Interviewer: The site on this DUF4286 family protein from Chloroflexota mixes aromatic and methionine side chains with charged groups and exposed backbone. How can a nanobody cover the greasy parts without leaving polar groups stranded?

The target sequence is: MAKYYYFAFSDCNDLDREEEYNDWYANTHIPDMLETPGMIRATRWESADSEDKTVRKYLALYEFETDDLEDFNQKVAVVGKSTMDRGRFSDLPIFDPGNVPRIYKQIMPAKEADTDKQKEWLERM

The starting nanobody is: QVQLQESGGGLVQAGGSLRLSCVASGRISDNYYTVWFRQAPGKERKFVAAINVEGTGYAESVKGRFTISRDNAKNTVHLQMNSLKPEDTAVYYCHSVNFWGSSSYWGKGTQVTVSS

Predicted starting complex, target first:
């Protein structure tokens, strides 16, 4: 089993409906995706950068495990069938077109911060 | 780079039929949905039908009347619309989006008008 992140960048195409977009993403789209076997967790993030950026405003970050990416993508498609049956699509997201790489394999274990060292720095500041 | 183009819209009497087509200018990966949305004047766009490699899905308002299908050899998705009603009058948009909801393409739309 290897652990992966999937990065899904987006904007909302209607500023008057941005609350609706974020609600759909958090309460419909992400929960549906999390039904996929091998999914671990997902979070949503808003860019902290200036509004003049050329990057997307929002990020959905998915964490999953699999020993076969092709098999995992097939499982995502099976879960997507249920989404189609229920009509749970939104017209609000703007996503990047094409084949931008979005899957990253974990190549090191999580390394924890040294909070004692951080405390020492704060006392010096 | 990939563009979608809808065709097959027009004016039709209530009870009639139309067949919409959505043609991609290049190959779209098998891990994309193709989704039809429609937008009536002064209304938000609404889901109509979707297809991927695993199957199809429909909005409740069109089940039994509309059929979505795929011709992979021609990079084309069709929407067969039967028993049309005046409330089906809208601009119909073709949209392709990957399974993750992270990459997509939009068509420019085709007008469908159903008269009583």
């Amino acid at each position: 089993m290897a652990k992966y992140y999937y990065f899904a960048f987006s904007d909302c195409n209607d500023l008057d409906r941005e609350e609706e977009y974020n609600d759909w993403y958090a309460n419909t789209h992400i929960p549906d995706m999390l039904e996929t076997p091998g999914m671990i967790r997902a979070t949503r993030w808003e860019s902290a950068d200036s509004e003049d950026k050329t990057v997307r405003k929002y990020l959905a970050l998915y964490e999953f495990e699999t020993d076969d990416l092709e098999d995992f993508n097939q499982k995502v498609a099976v879960v997507g069938k249920s989404t189609m049956d229920r009509g749970r699509f939104s017209d609000l997201p703007i996503f990047d077109p094409g084949n931008v790489p979005r899957i990253y394999k974990q190549i090191m274990p999580a390394k924890e911060a040294d909070t004692d060292k951080q405390k020492e720095w704060l006392e010096r500041m | 780079q990939v563009q979608l183009q809808e065709s097959g819209g027009g004016l039709v009497q209530a009870g009639g039929s139309l067949r919409l087509s959505c043609v991609a200018s290049g190959r779209i990966s098998d891990n994309y949905y193709t989704v039809w949305f429609r937008q009536a004047p002064g209304k938000e766009r609404k889901f109509v039908a979707a297809i991927n490699v695993e199957g199809t899905g429909y909005a409740e308002s069109v089940k039994g009347r509309f059929t979505i299908s795929r011709d992979n050899a021609k990079n084309t998705v069709h929407l067969q619309m039967n028993s049309l009603k005046p409330e089906d009058t809208a601009v119909y948009y073709c949209h392709s989006v990957n399974f993750w909801g992270s990459s997509s393409y939009w068509g420019k739309g085709t007008q469908v008008t159903v008269s009583s």

Designer: Every structure and binding effect here is inferred by computation, not observed. Numbering runs sequentially along each chain, with no antibody scheme. The binder's CDR3 sets W100 among target Y6, M33, M39, Y62, F64 and F72, while CDR1, CDR2 and the framework surround target F89.

Interviewer: What happens with binder mutation A50I?

Designer: A50, in CDR2, rests against target M84 and F89. The variant ranks worse and has no reliable pose. Isoleucine probably needs more room than this spot offers, so alanine stays.

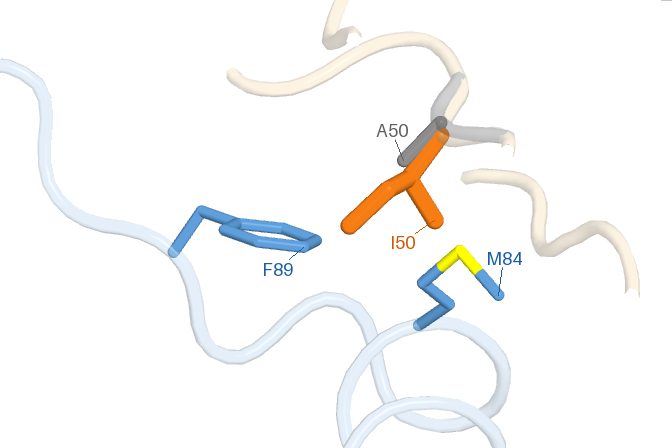
A50I overlaid on the earlier pose near target M84 and F89, with the old side chain gray, the new one orange and target residues blue. The close-ups each come from a single predicted structure, whose polar contacts are dashed; the description keeps to bonds found in a majority of the models.

Interviewer: And S103D, in CDR3?

Designer: S103 hydrogen-bonds to the backbone of target D96 and G98. The mutant is a better predicted binder and becomes the working design. Aspartate keeps the G98 bond and lies against target P97 and G98, although binder S104 and Y105 each lose a contact. Its shape may suit this loop better.

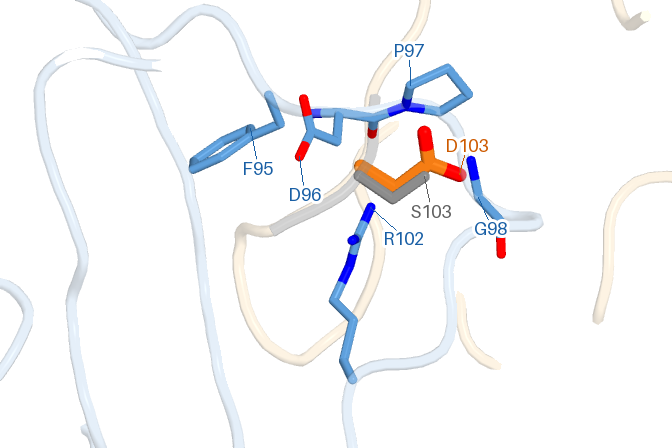
S103D beside target D96, P97 and G98.

Interviewer: What about G101K/S104P?

Designer: In CDR3, G101 grazes target Y25, H29 and F95, and S104 grazes F95. The pair comes out far behind in the prediction, with no dependable pose, and is dropped. Lysine could bury a charge, or proline could distort the loop; this trial cannot separate them.

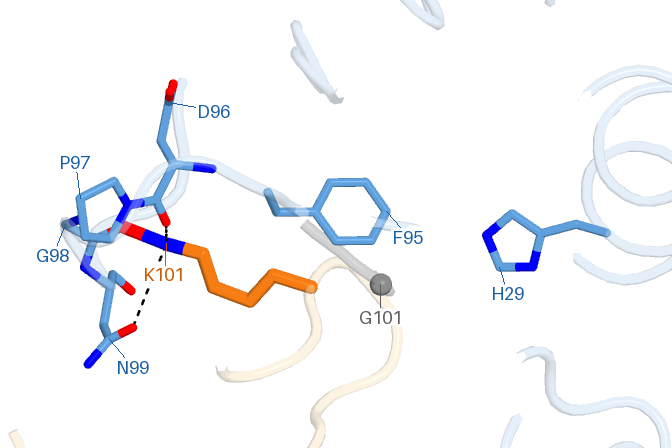
G101K near target H29 and F95.

Interviewer: How does D103L fare?

Designer: D103 touches target P97 and bonds to the G98 backbone. Leucine is predicted to diminish binding, so aspartate remains. Leucine contacts target D96, P97 and G98, and binder Q1 reaches P97, but the hydrogen bond goes. A greasy side chain probably suits this exposed backbone poorly.

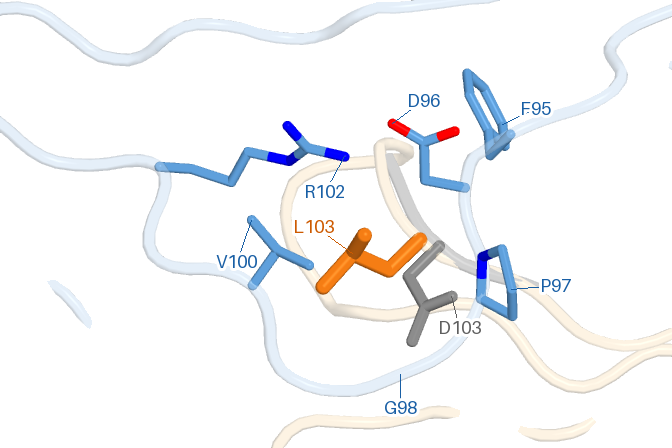
D103L beside target D96, P97 and G98.

Interviewer: Take Y33F/S102D.

Designer: Y33, in CDR1, meets target G80, M84 and F89. S102, in CDR3, touches target A8 and hydrogen-bonds to Y6 and R102. Together the mutations rank worse and are set aside. F33 keeps the same partners and D102 adds a salt bridge to target R102, but binder T56 loses its backbone bond to target K81. The bridge may not repay stripping water from aspartate, though either mutation could be responsible.

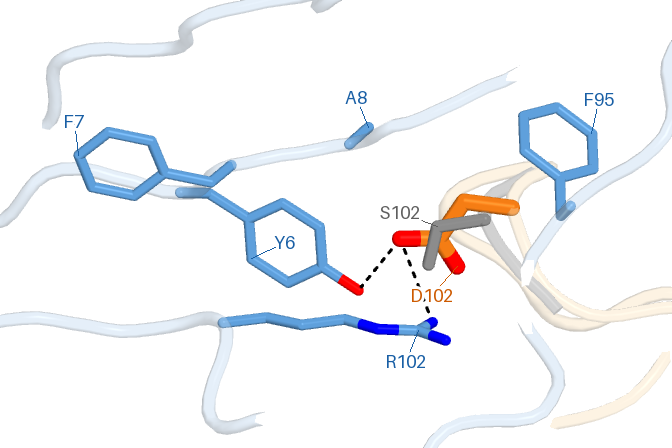
S102D among target Y6, A8, F95 and R102.

Interviewer: What does E54V do?

Designer: E54, in CDR2, lies on target A77 and V78. Valine comes out ahead in the prediction and joins the working design. It keeps both partners, while binder W100 loses contact with target V76. This nonpolar helical patch likely prefers hydrocarbon to a carboxylate.

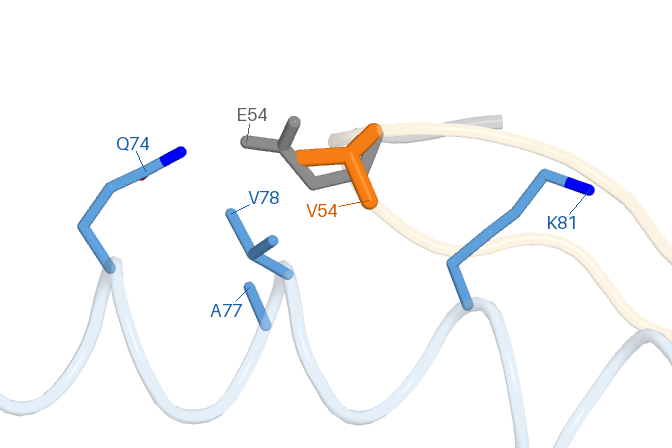
E54V by target A77, V78 and K81.

Interviewer: And D103N?

Designer: D103 is bonded to the backbone of target G98. The ranking is about the same, so aspartate is retained. Asparagine only brushes the target loop, suggesting that neither the charge nor that bond is essential. A polar group of this shape may suffice.

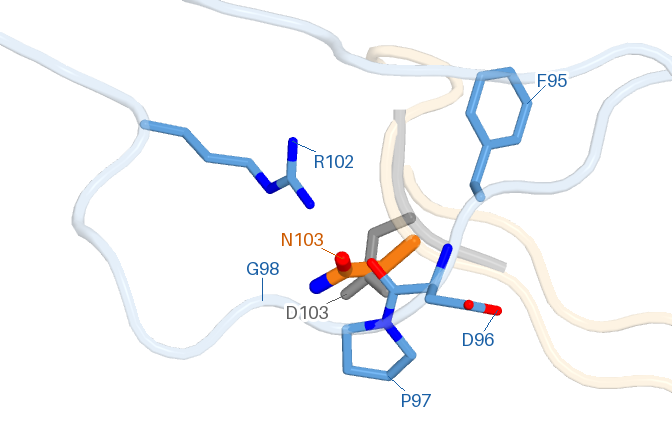
D103N near target P97, G98 and R102.

Interviewer: What about S104D?

Designer: S104 leans on target F95. Predicted binding hardly moves, and serine stays. Aspartate keeps that contact and adds a hydrogen bond to the F95 backbone, perhaps merely replacing one that water supplied.

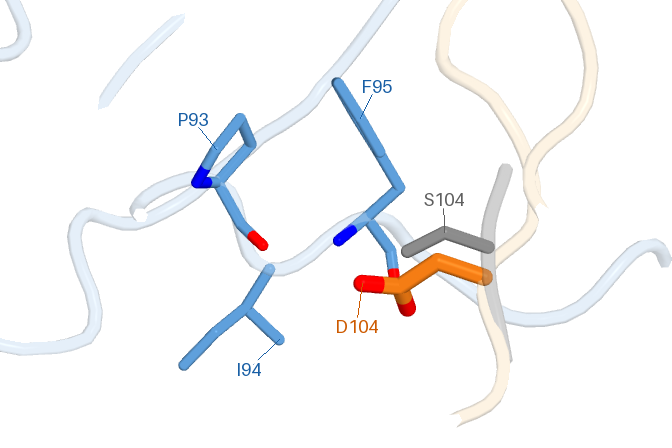
S104D beside target I94 and F95.

Interviewer: How about G55L, in CDR2?

Designer: G55 makes only glancing contact with target K81 and M84. The mutant is a much poorer predicted binder and is discarded. No trustworthy pose emerges; the loop may need glycine's small size or its unusual backbone angles.

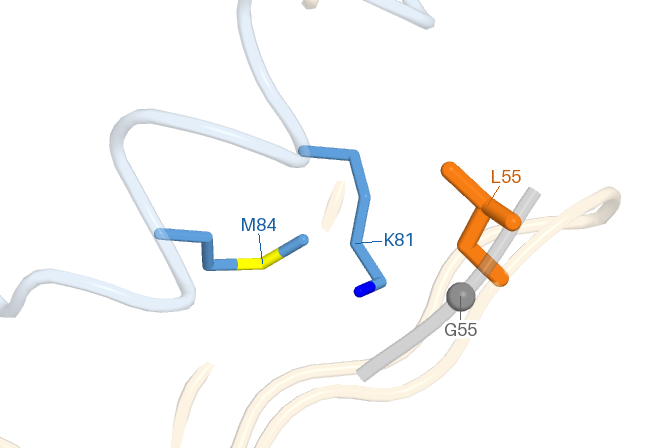
G55L near target K81 and M84.

Interviewer: And V54K/G55D?

Designer: V54 covers target A77 and V78, with G55 just short of K81 and M84. This pair ranks far worse and is not kept. D55 touches target K81, but K54 finds no stable partner, and binder N52 loses its bond to the target A77 backbone. Giving up the nonpolar contact and replacing glycine could each hurt.

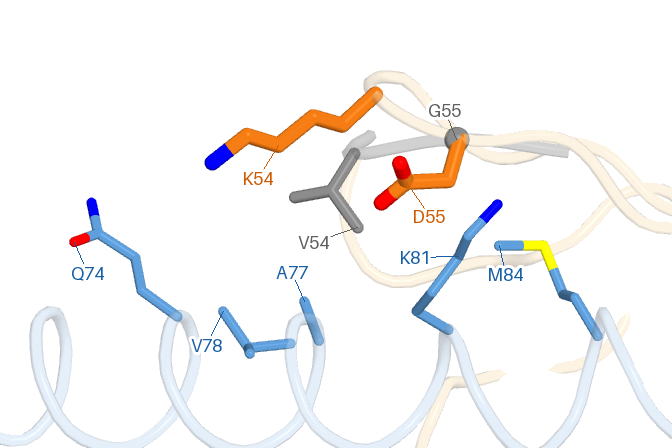
V54K/G55D near target A77, V78, K81 and M84.

Interviewer: What happens with N52D/D103S?

Designer: N52, in CDR2, bonds to the target A77 backbone and touches M84; D103 bonds to target G98. The variant falls far behind in the prediction, without a credible pose, and is left aside. Aspartate cannot donate a hydrogen bond to a carbonyl as asparagine can, which may matter, but the return to S103 also undoes an earlier gain.

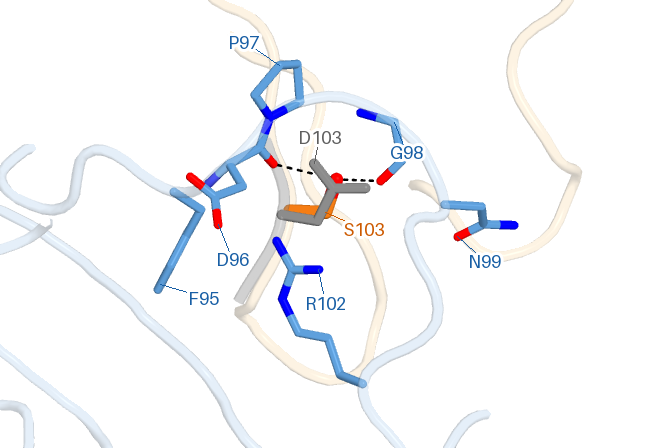
D103S beside target D96, P97 and G98.

Interviewer: Take V35I/F99Y.

Designer: V35, in CDR1, contacts target F89, and F99, in CDR3, contacts target V76 and A77. The pair is predicted to boost binding, and both are carried forward. Their partners are unchanged, and binder F37 loses touch with F89. Slightly larger side chains may fit more snugly, but the contacts don't explain the gain or apportion it.

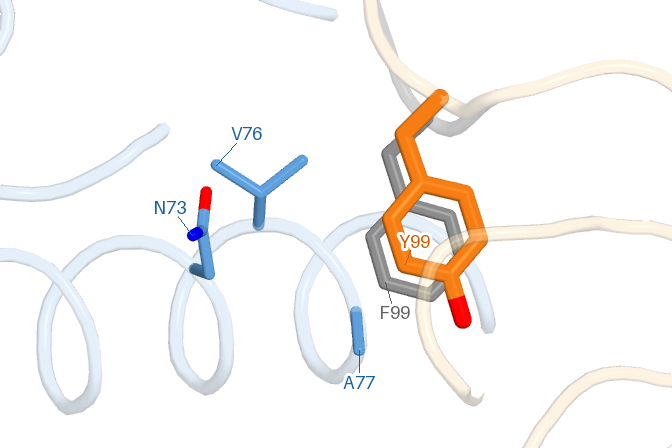
F99Y by target N73, V76 and A77.

Interviewer: What about Y58G/G101M?

Designer: Y58, in CDR2, skims target M84 and D85, and G101 skims target F9 and F95. The result ranks better and becomes the working design. G58 remains peripheral, while M101 nestles against target W24, H29, F89 and F95. Binder W100 regains a backbone bond to target H29 and S104 settles on F95, though D103 leaves target P97. Flexible, uncharged methionine plausibly fills an aromatic hollow, but removing the tyrosine may contribute too.

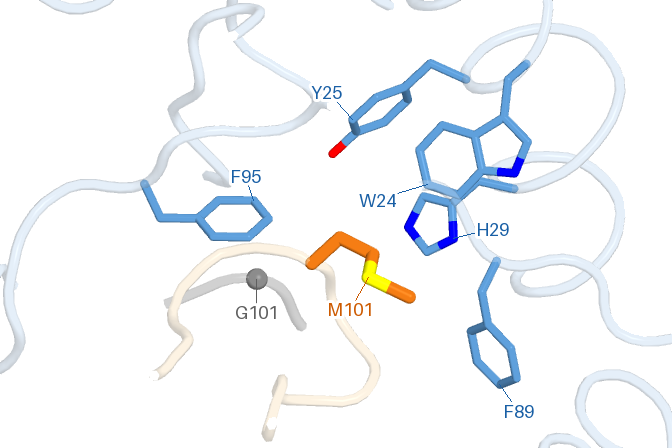
G101M among target W24, H29, F89 and F95.

Interviewer: And Y33S/A50E?

Designer: Both binder residues meet target M84 and F89, and Y33 also touches G80. The variant is a far poorer predicted binder, so neither mutation is adopted. Its pose is uncertain. Serine removes an aromatic cover and glutamate brings bulk and charge to a greasy patch; either could be costly.

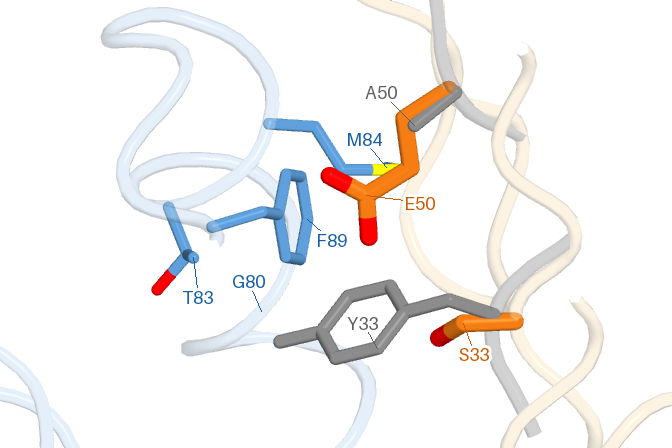
Y33S/A50E overlaid on the earlier pose near target G80, M84 and F89.

Interviewer: How does G57R fare?

Designer: G57, in CDR2, sits at the fringe of target M84 and D85. Arginine ranks far worse and is dropped. Despite the nearby acid, no convincing pose forms, perhaps because a side chain here crowds the target or strains the loop.

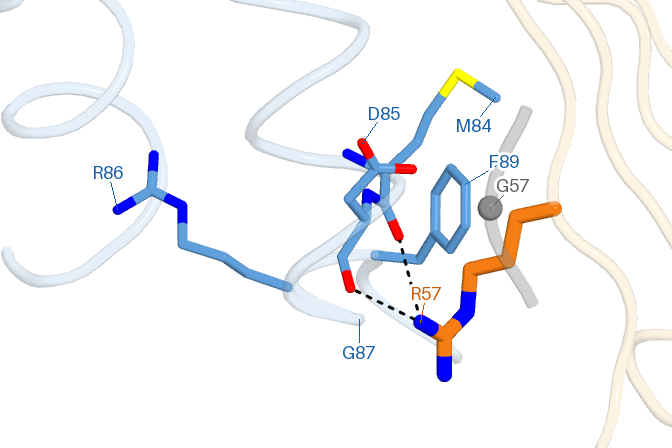
G57R near target M84, D85 and R86.

Interviewer: What does S104G do?

Designer: S104 rests on target F95. Glycine comes out ahead in the prediction and enters the working design. It scarcely touches F95, binder M101 loses F95 as well, and binder N31 leaves target N73. The contacts don't account for the gain; extra backbone freedom may let CDR3 relax.

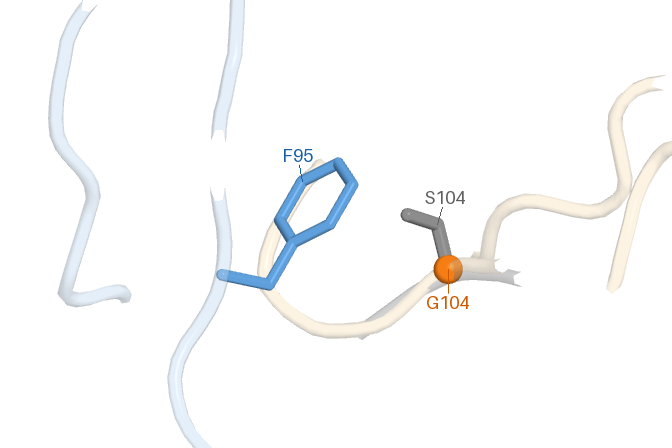
S104G beside target F95.

Interviewer: And G57N?

Designer: G57 still only brushes target M84 and D85. Asparagine is predicted to diminish binding, so glycine stays. N57 touches both and bonds to the M84 backbone, and binder Y33 gains a bond to target G80. However, binder F37, F47 and M101 lose target S90, G87 and F89, respectively. Accommodating the side chain may shift the binder off those contacts.

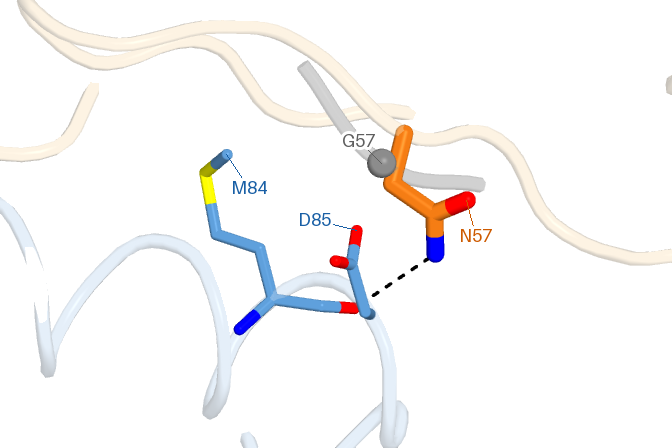
G57N beside target M84 and D85.

Interviewer: Which design is best overall?

Designer: The one carrying V35I/E54V/Y58G/F99Y/G101M/S103D/S104G. It ranks far better than the start, and its interface is predicted with confidence.

Its sequence is: QVQLQESGGGLVQAGGSLRLSCVASGRISDNYYTIWFRQAPGKERKFVAAINVVGTGGAESVKGRFTISRDNAKNTVHLQMNSLKPEDTAVYYCHSVNYWMSDGYWGKGTQVTVSS

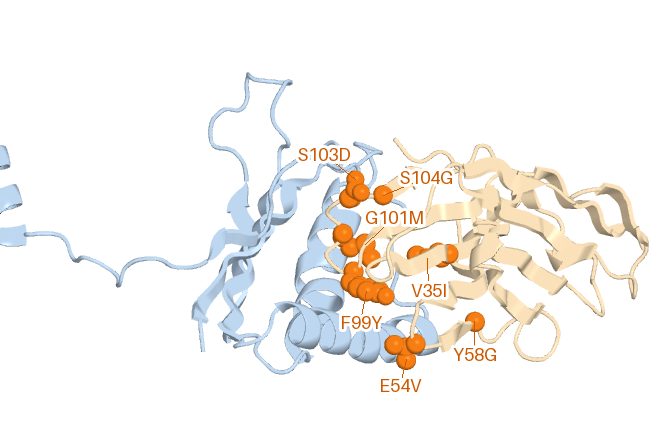
The final complex, with the target pale blue, the binder pale orange and side chains that differ from the start as orange spheres.

Interviewer: So what does this target want from a binder?

Designer: The predictions favor a nonpolar core with polar edges. Binder W100, never varied, occupies the aromatic and methionine pocket, with M101 alongside against target W24, H29 and F89. Binder Y33, I35, F47 and a small A50 surround target F89, while V54 and Y99 cover the helix around target A77.

For polar contacts, the favored design keeps binder N52 and T56 bonded to that helix, and N98 and S102 bonded to target Y6. Framework E44 and R45, also untested, pair with target R17 and D91. Binder position 103 does best with aspartate or asparagine, and positions 55, 57 and 104 with glycine.

The predictions argue against bulk at binder position 50, charge at 54, leucine at 103 and side chains at 55 or 57. An added hydrogen bond or salt bridge does not, by itself, make a better predicted binder.